The target is a thioester dehydrase from Shewanella.

Target sequence: MTKSQLPHVLEHQSDACSASWRLQIAADHPAFAGHFPDHPILPGVVQLDWAVRMGCQQFGYPLAIAQIEVLKFQQLIVPNTQVTLTIKHDVAKQKLQFSLTDGERRFASGRIAFGTEANP

Starting nanobody: EVQLVESGGGLVQPGGSLRLSCAASGSASYIFDMAWYRQAPGKGRELVAGIIDGIGPGYADSVKGRFTISRDNAKNTLYLQMNSLRPEDTAVYYCAFRILNIRPLESYYYWGQGTLVTVSS

Folding the sequences together gives this model.
């Protein structure tokens, strides 16, 4: 399942219902390979994979998600960008709301749903 | 399973136009990338135009101003309008979609079979 290397974390803060990580998107990160020659762009699927993995680890969810909601990519992330991943945990609804930003720049956002309907 | 089928290739004289289509069937997942690539004889496959993570369009420098990528979400169809064609545009053109499944959480690139475009007098 895990196909991408997690990013280098510069800072990490959390409390009971939220977390943030300041990330360095290194130019030599493997996710840029082939995506695209002469125009490296961090794939949206990698951004989502990181949010899911880091969010599940932080808030104690298994990597068996039910749905991804309101997924939006607004700006491309290029090499050597610093971005902040912010995750807010809605405990009552069992959802993680994530965003990738740098100040007022918004790169991506979405909501990860976990549910009682995901039975074995 | 997603299947991609290209059409619209053919033989055309320099200065002419062609419109390529790529029809996707069986899709029920999240589509991240939609792109056209080409491969000329003896060369590697190169990106021509793309809508990446829903952002775009973007174009290779060699085709800017001549080619236009577009999509019809209702028909799950990607298009490439190619105008002012040149002999160096001769290649097999491929469409590709990057699609995410959530059970398991994995993405896949799907490729069409290719459609040949020959630009020759």
């Amino acid at each position: 399942m895990t196909k991408s290397q997690l990013p280098h974390v510069l800072e990490h803060q959390s409390d009971a219902c939220s977390a943030s990580w300041r990330l360095q998107i290194a130019a030599d990160h493997p996710a840029f390979a082939g995506h695209f020659p002469d125009h490296p762009i961090l794939p949206g699927v990698v951004q989502l994979d990181w949010a899911v993995r880091m969010g599940c680890q932080q808030f104690g969810y298994p990597l068996a998600i039910a749905q991804i909601e309101v997924l939006k990519f607004q700006q491309l992330i290029v090499p050597n960008t610093q971005v902040t991943l912010t995750i807010k945990h809605d405990v009552a609804k069992q959802k993680l709301q994530f965003s990738l930003t740098d100040g007022e720049r918004r790169f991506a956002s979405g909501r990860i749903a976990f549910g009682t309907e995901a039975n074995p | 399973e997603v299947q991609l089928v290209e059409s619209g290739g053919g033989l055309v004289q320099p200065g002419g136009s062609l419109r390529l289509s790529c029809a996707a069937s069986g899709s029920a997942s999240y589509i991240f990338d939609m792109a056209w690539y080409r491969q000329a004889p003896g060369k590697g496959r190169e990106l021509v135009a793309g809508i990446i993570d829903g952002i775009g369009p973007g174009y290779a420098d060699s085709v800017k101003g001549r080619f236009t990528i577009s999509r019809d979400n209702a028909k799950n169809t990607l298009y490439l309008q190619m105008n002012s064609l040149r002999p160096e545009d001769t290649a097999v053109y491929y469409c590709a979609f990057r699609i995410l499944n959530i059970r398991p959480l994995e993405s896949y690139y799907y490729w069409g079979q290719g459609t040949l475009v020959t630009v020759s007098s």

All structures and outcomes described here are computed predictions, and none has been tested in the laboratory.

The first step makes two replacements in the nanobody's CDR2, I52V+D53N. I52 rests on the target's F36, while D53 lies against target F73 and hydrogen-bonds to the backbone of G44. Predicted affinity falls, so the starting design remains the parent, the best design so far and the one each step builds on. V52 and N53 keep the same partners, leaving the drop unexplained by contacts.

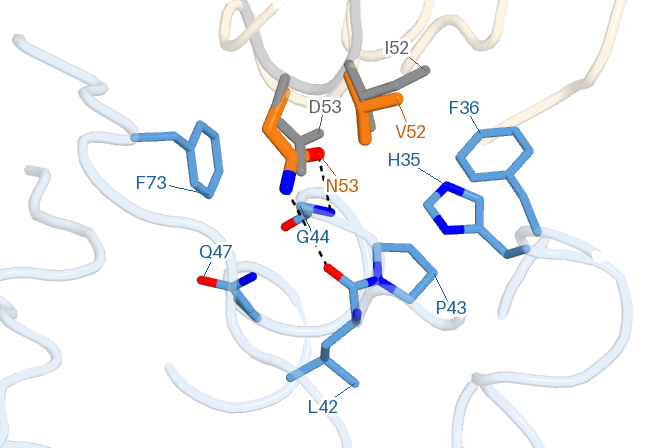
I52V+D53N near target F36, G44 and F73, with old side chains in gray, new ones in orange and target residues in blue. Each close-up shows one of several predicted models, with close polar atoms joined by dashes; the text counts only contacts that most of the models share.

D33E+I52L lengthens the CDR1 aspartate that hydrogen-bonds to target H35 and reshapes the side chain on target F36. The variant ranks far lower. E33 still bonds to H35 and L52 additionally reaches target I41, but D53 loses its bond to target G44 and I55 leaves target F73. These conservative replacements may nudge the rest of CDR2 out of position.

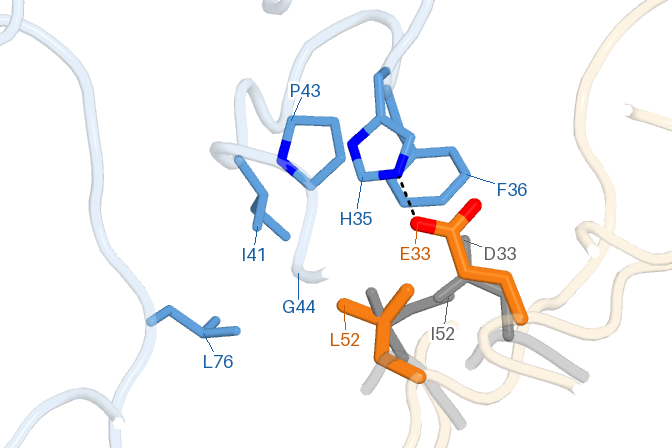
D33E+I52L beside target H35, F36 and I41.

I52V+D53Y shortens the residue on target F36 and puts a ring where aspartate meets target G44 and F73. The predicted effect is negative. The contacts with F36 and F73 survive, but Y53 makes no bond to G44, perhaps because tyrosine holds its polar group too far out.

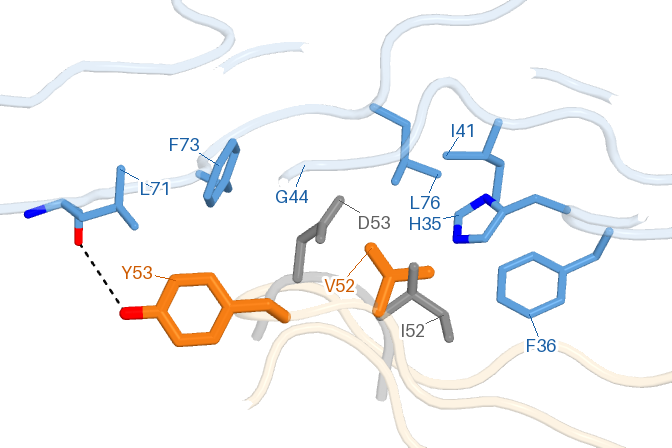
I52V+D53Y with target F36, G44 and F73.

In CDR3, L100G+I102R replaces a leucine that only grazes target L48 and I68, and an isoleucine that sits against I68. Predicted binding is greatly reduced. The variant cannot be placed reliably on the target, so its contacts are unknown. Glycine may loosen the loop, and arginine may be ill suited to a nonpolar surface.

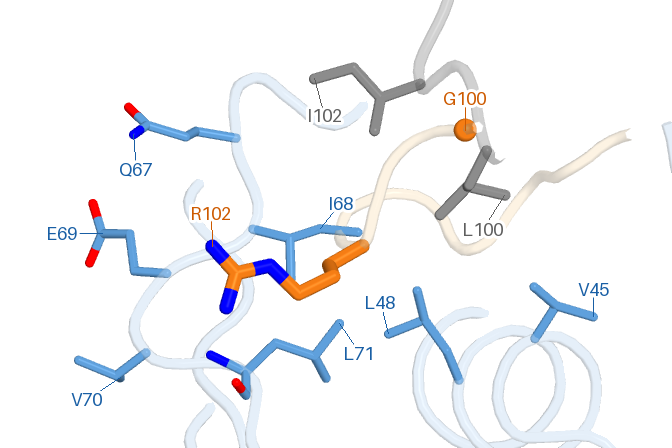
L100G+I102R laid onto the parent's pose, near target L48, Q67 and I68.

F32I+I52V+D53N repeats the first pair of replacements and adds one in CDR1, where F32 covers target G44, V45, L71 and F73. Predicted affinity falls sharply. Of those four, I32 touches only V45, although V52 gains target I41 and N53 gains a bond to the backbone of target L42. Since the pair alone costs less, lost packing at position 32 probably adds to the damage in this setting.

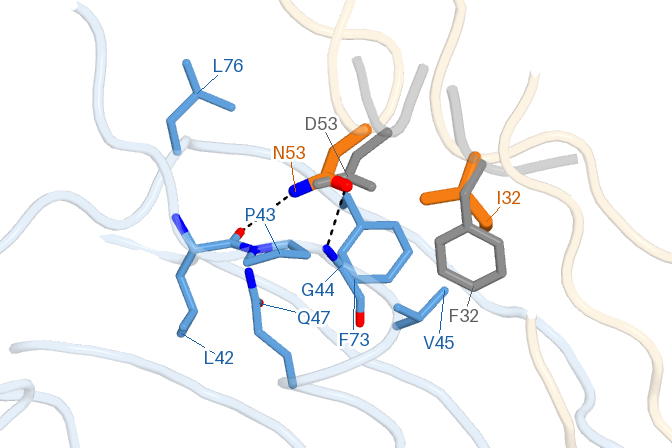
F32I and D53N near target L42, G44, V45 and F73.

The next step is I55P+S107I. In CDR2, I55 lies along the target loop from F73 to L76, and in CDR3, S107 touches target V45. The predicted effect is strongly negative, and no dependable binding geometry emerges. Proline could distort CDR2, or isoleucine could crowd the space that serine fits; the two cannot be separated here.

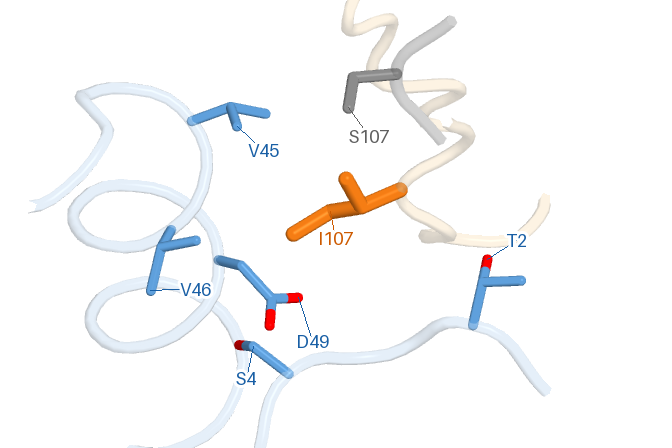
S107I among target T2, V45 and D49.

G56A+G58I+L105F gives side chains to two CDR2 glycines that have no lasting target contact, and enlarges the CDR3 leucine resting on target V52. Predicted binding is improved, and this becomes the parent. A56 makes no steady contact, but I58 reaches target F36, H39 and I41. F105 spreads over target L48, D49, V52 and I65, and its backbone bonds to target K3. Burying more surface at two separate patches is the likely benefit, though no single replacement can claim it.

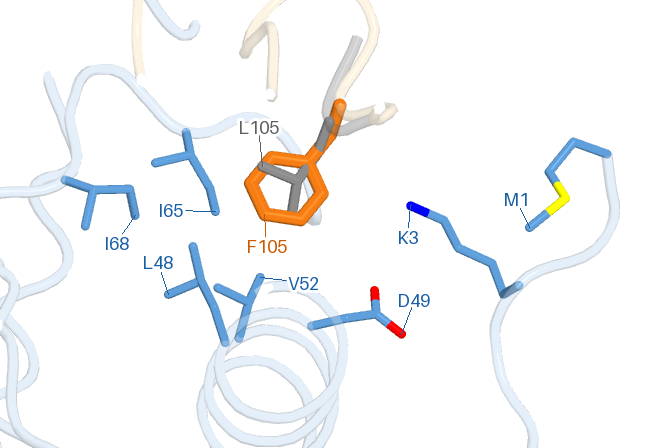
L105F with target K3, L48, D49, V52 and I65.

Y30V+F32L removes two rings from CDR1. Y30 leans on target I68 and hydrogen-bonds to its backbone, while F32 covers target G44, V45, L71 and F73. This design ranks lower than the new parent. V30 has no stable partner and L32 retains only V45 and F73, suggesting that the pair gives up too much reach along with a hydrogen bond.

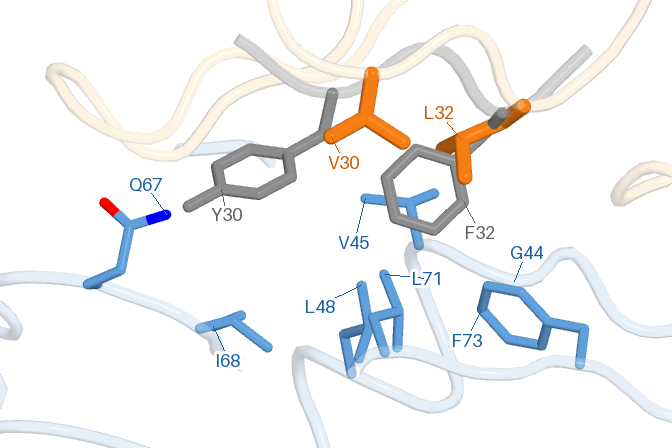
Y30V+F32L near target V45, I68, L71 and F73.

Y30F+L100F+F105W removes the hydroxyl from the tyrosine at target I68, and enlarges both L100, now on target V45, and F105, on the patch around target V52. Predicted binding is essentially unchanged, and the parent stays. F30 loses the bond to I68 but adds target L71, F100 adds target L48, and W105 bonds to target D49 while losing the bond to K3. Gains and losses plausibly cancel.

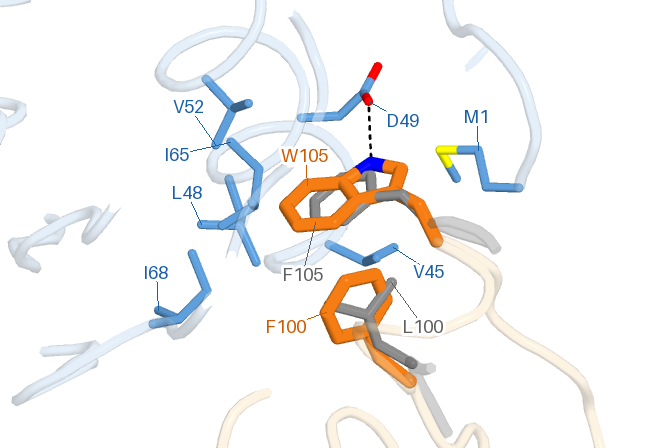
L100F and F105W against target V45, L48, D49 and V52.

F32I+I102V returns to the ring over target G44, V45, L71 and F73, and trims the CDR3 isoleucine now touching target I65 and Q67. Predicted affinity rises, and both replacements are carried forward. I32 holds G44, V45 and F73 and trades L71 for target L48, while V102 keeps I65. The contacts do not clearly explain the gain. Still, I32 touches more of the target than it did alongside I52V+D53N, so its fit seems to depend on the surrounding sequence.

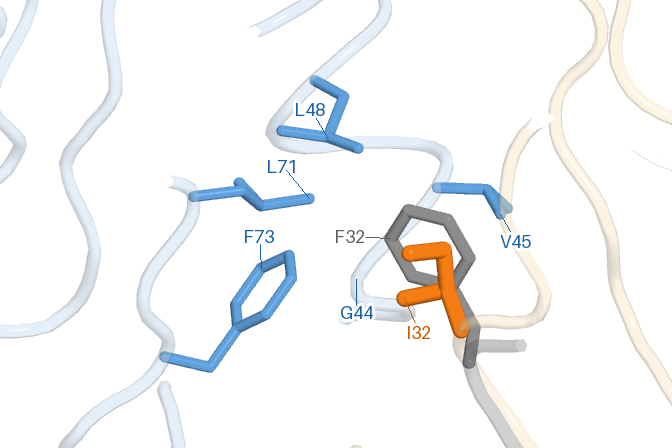
F32I with target G44, V45, L48 and F73.

D53N+N101S changes an aspartate that in this parent only brushes target F73, and a CDR3 asparagine with no regular partner. The variant ranks lower. N53 bonds to the backbone of target G44 and touches F73 and L76, so its contacts offer no explanation, although elsewhere L100 loses target L48. Every design with N53 has fared worse, hinting that the negative charge matters, but each also carries another replacement.

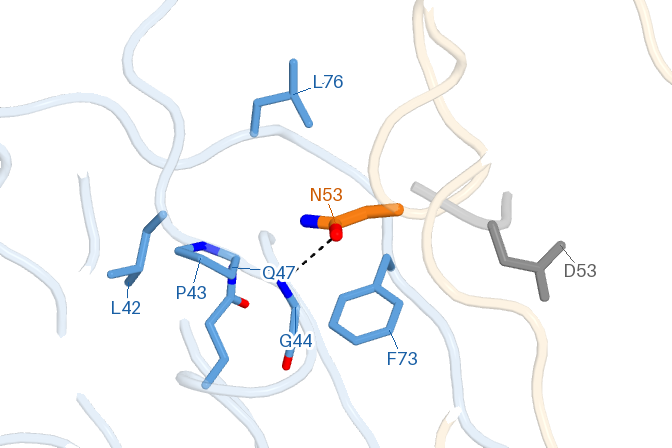
D53N beside target G44, F73 and L76.

With I32A+I99V, two isoleucines shrink: I32, on target G44, V45, L48 and F73, and I99 in CDR3, which just reaches V45. Predicted binding is reduced. A32 keeps only V45, and V99 has no consistent contact. A methyl group is probably too small to cover the patch beneath position 32.

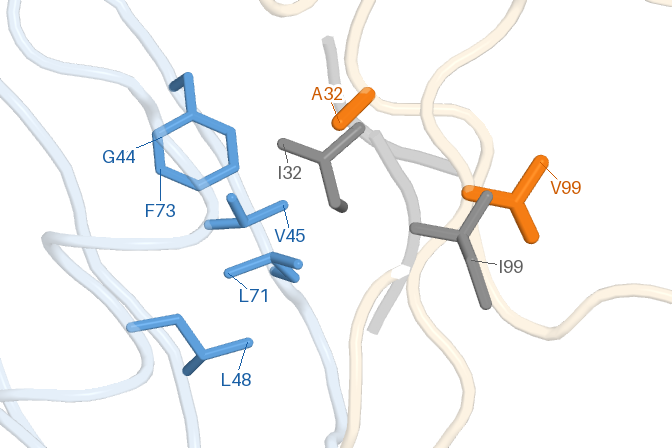
I32A+I99V near target G44, V45, L48 and F73.

Y30W+G50E enlarges the ring bonded to target I68 and puts an acid in CDR2, where G50 skims target F36. Predicted affinity falls steeply. W30 keeps the bond and adds target L71, while E50 still hardly meets F36. The nanobody's D61 now lies close to target D38. Repulsion between those acids, or the cost of confining the new glutamate, may be responsible, though the tryptophan cannot be ruled out.

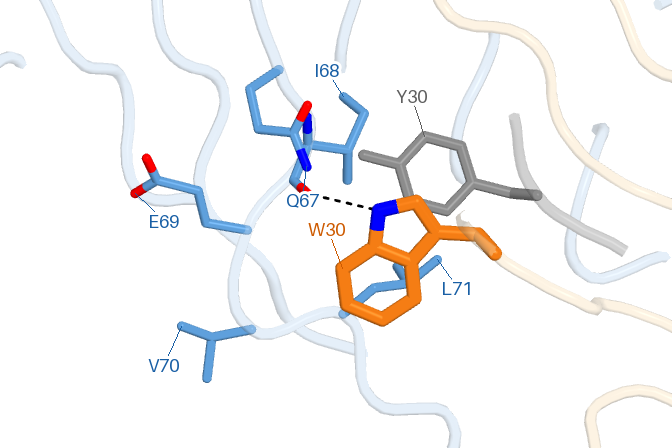
Y30W alongside target I68 and L71.

R98L+Y109W alters both ends of CDR3. R98 lies against target H35, P43 and V45, whereas Y109 has no persistent contact. The predicted effect is positive, making this the parent. L98 keeps only V45, but W109 reaches target F36, and S107 gains a backbone-to-backbone bond with target M1. The larger ring on F36 and the removal of a charge from largely nonpolar surroundings could both contribute.

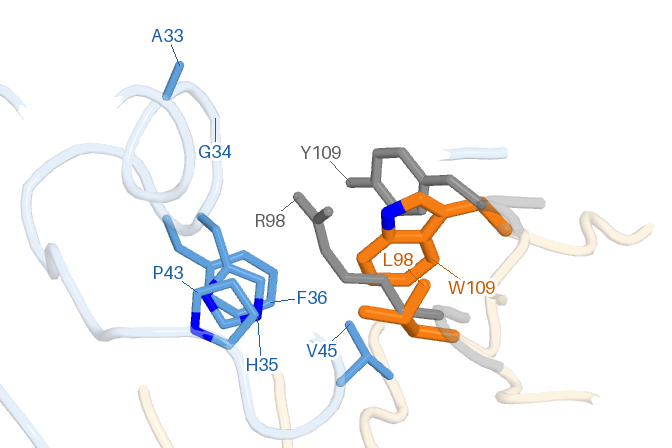
R98L+Y109W with target H35, F36, P43 and V45.

A28I+E106R+Y108D works on the rim of the interface. A28 in CDR1 has no steady partner, and in CDR3, E106 lightly touches target M1 and K3, and Y108 just M1. The result ranks lower. I28 finds no partner either, and R106 and D108 only skirt the target's N terminus. F105 and S107 lose their backbone bonds to K3 and M1, so changing the neighboring charges may unsettle this stretch of CDR3.

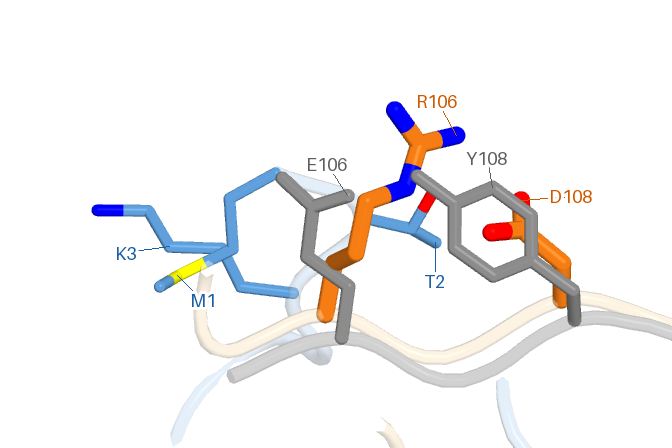
E106R and Y108D near target M1, T2 and K3.

D53Y+I55R+L98W introduces three bulky side chains. In this parent, D53 bonds to target G44 and touches F73 and L76, I55 follows target F73 through L76, and L98 sits on target V45. Predicted binding is much reduced. Y53 again lacks the G44 bond, and R55 bonds to the backbone of target Q74 but packs only against L76. W98 adds target H35 and F36, while F105 loses its bond to target K3. The new contacts apparently cannot make up for a poorer CDR2 fit.

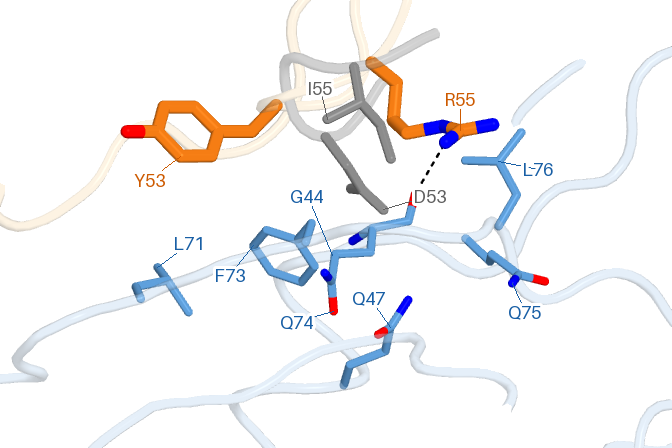
D53Y and I55R beside target G44, F73, Q74 and L76.

The best design overall carries F32I+G56A+G58I+R98L+I102V+L105F+Y109W. It ranks far higher than the start, and its interface is predicted with confidence.

Final nanobody: EVQLVESGGGLVQPGGSLRLSCAASGSASYIIDMAWYRQAPGKGRELVAGIIDGIAPIYADSVKGRFTISRDNAKNTLYLQMNSLRPEDTAVYYCAFLILNVRPFESYWYWGQGTLVTVSS

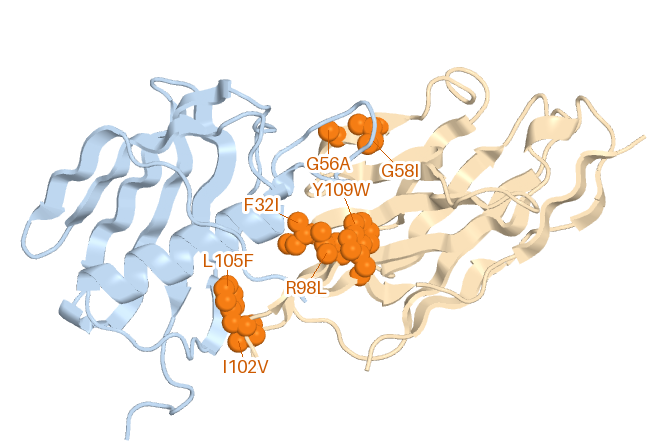
The final complex, with the target in pale blue, the nanobody in pale orange and the side chains that differ from the start as orange spheres.

For this target, the predictions favor broad nonpolar packing held in place by a few hydrogen bonds, although replacements made in groups leave individual contributions uncertain. Around target F36, they favor the nanobody's aliphatic L47, I52 and I58 and the large ring of W109, with D33 bonding to nearby target H35. Target V45 and L48 suit medium hydrophobic side chains at binder positions 32, 98 and 100, with the choice of isoleucine or phenylalanine at 32 depending on context. The patch around target V52 and I65 suits an aromatic at binder position 105 and a compact nonpolar residue at 102.

The predictions also favor keeping Y30 and D53 bonded to the backbones of target I68 and G44, I55 along target F73 to L76, and the CDR3 backbone bonded to the target's N terminus. They disfavor designs that shrink binder position 32 to alanine or 100 to glycine, replace D53, put proline or arginine at 55, or bring a charge to 50 or 102.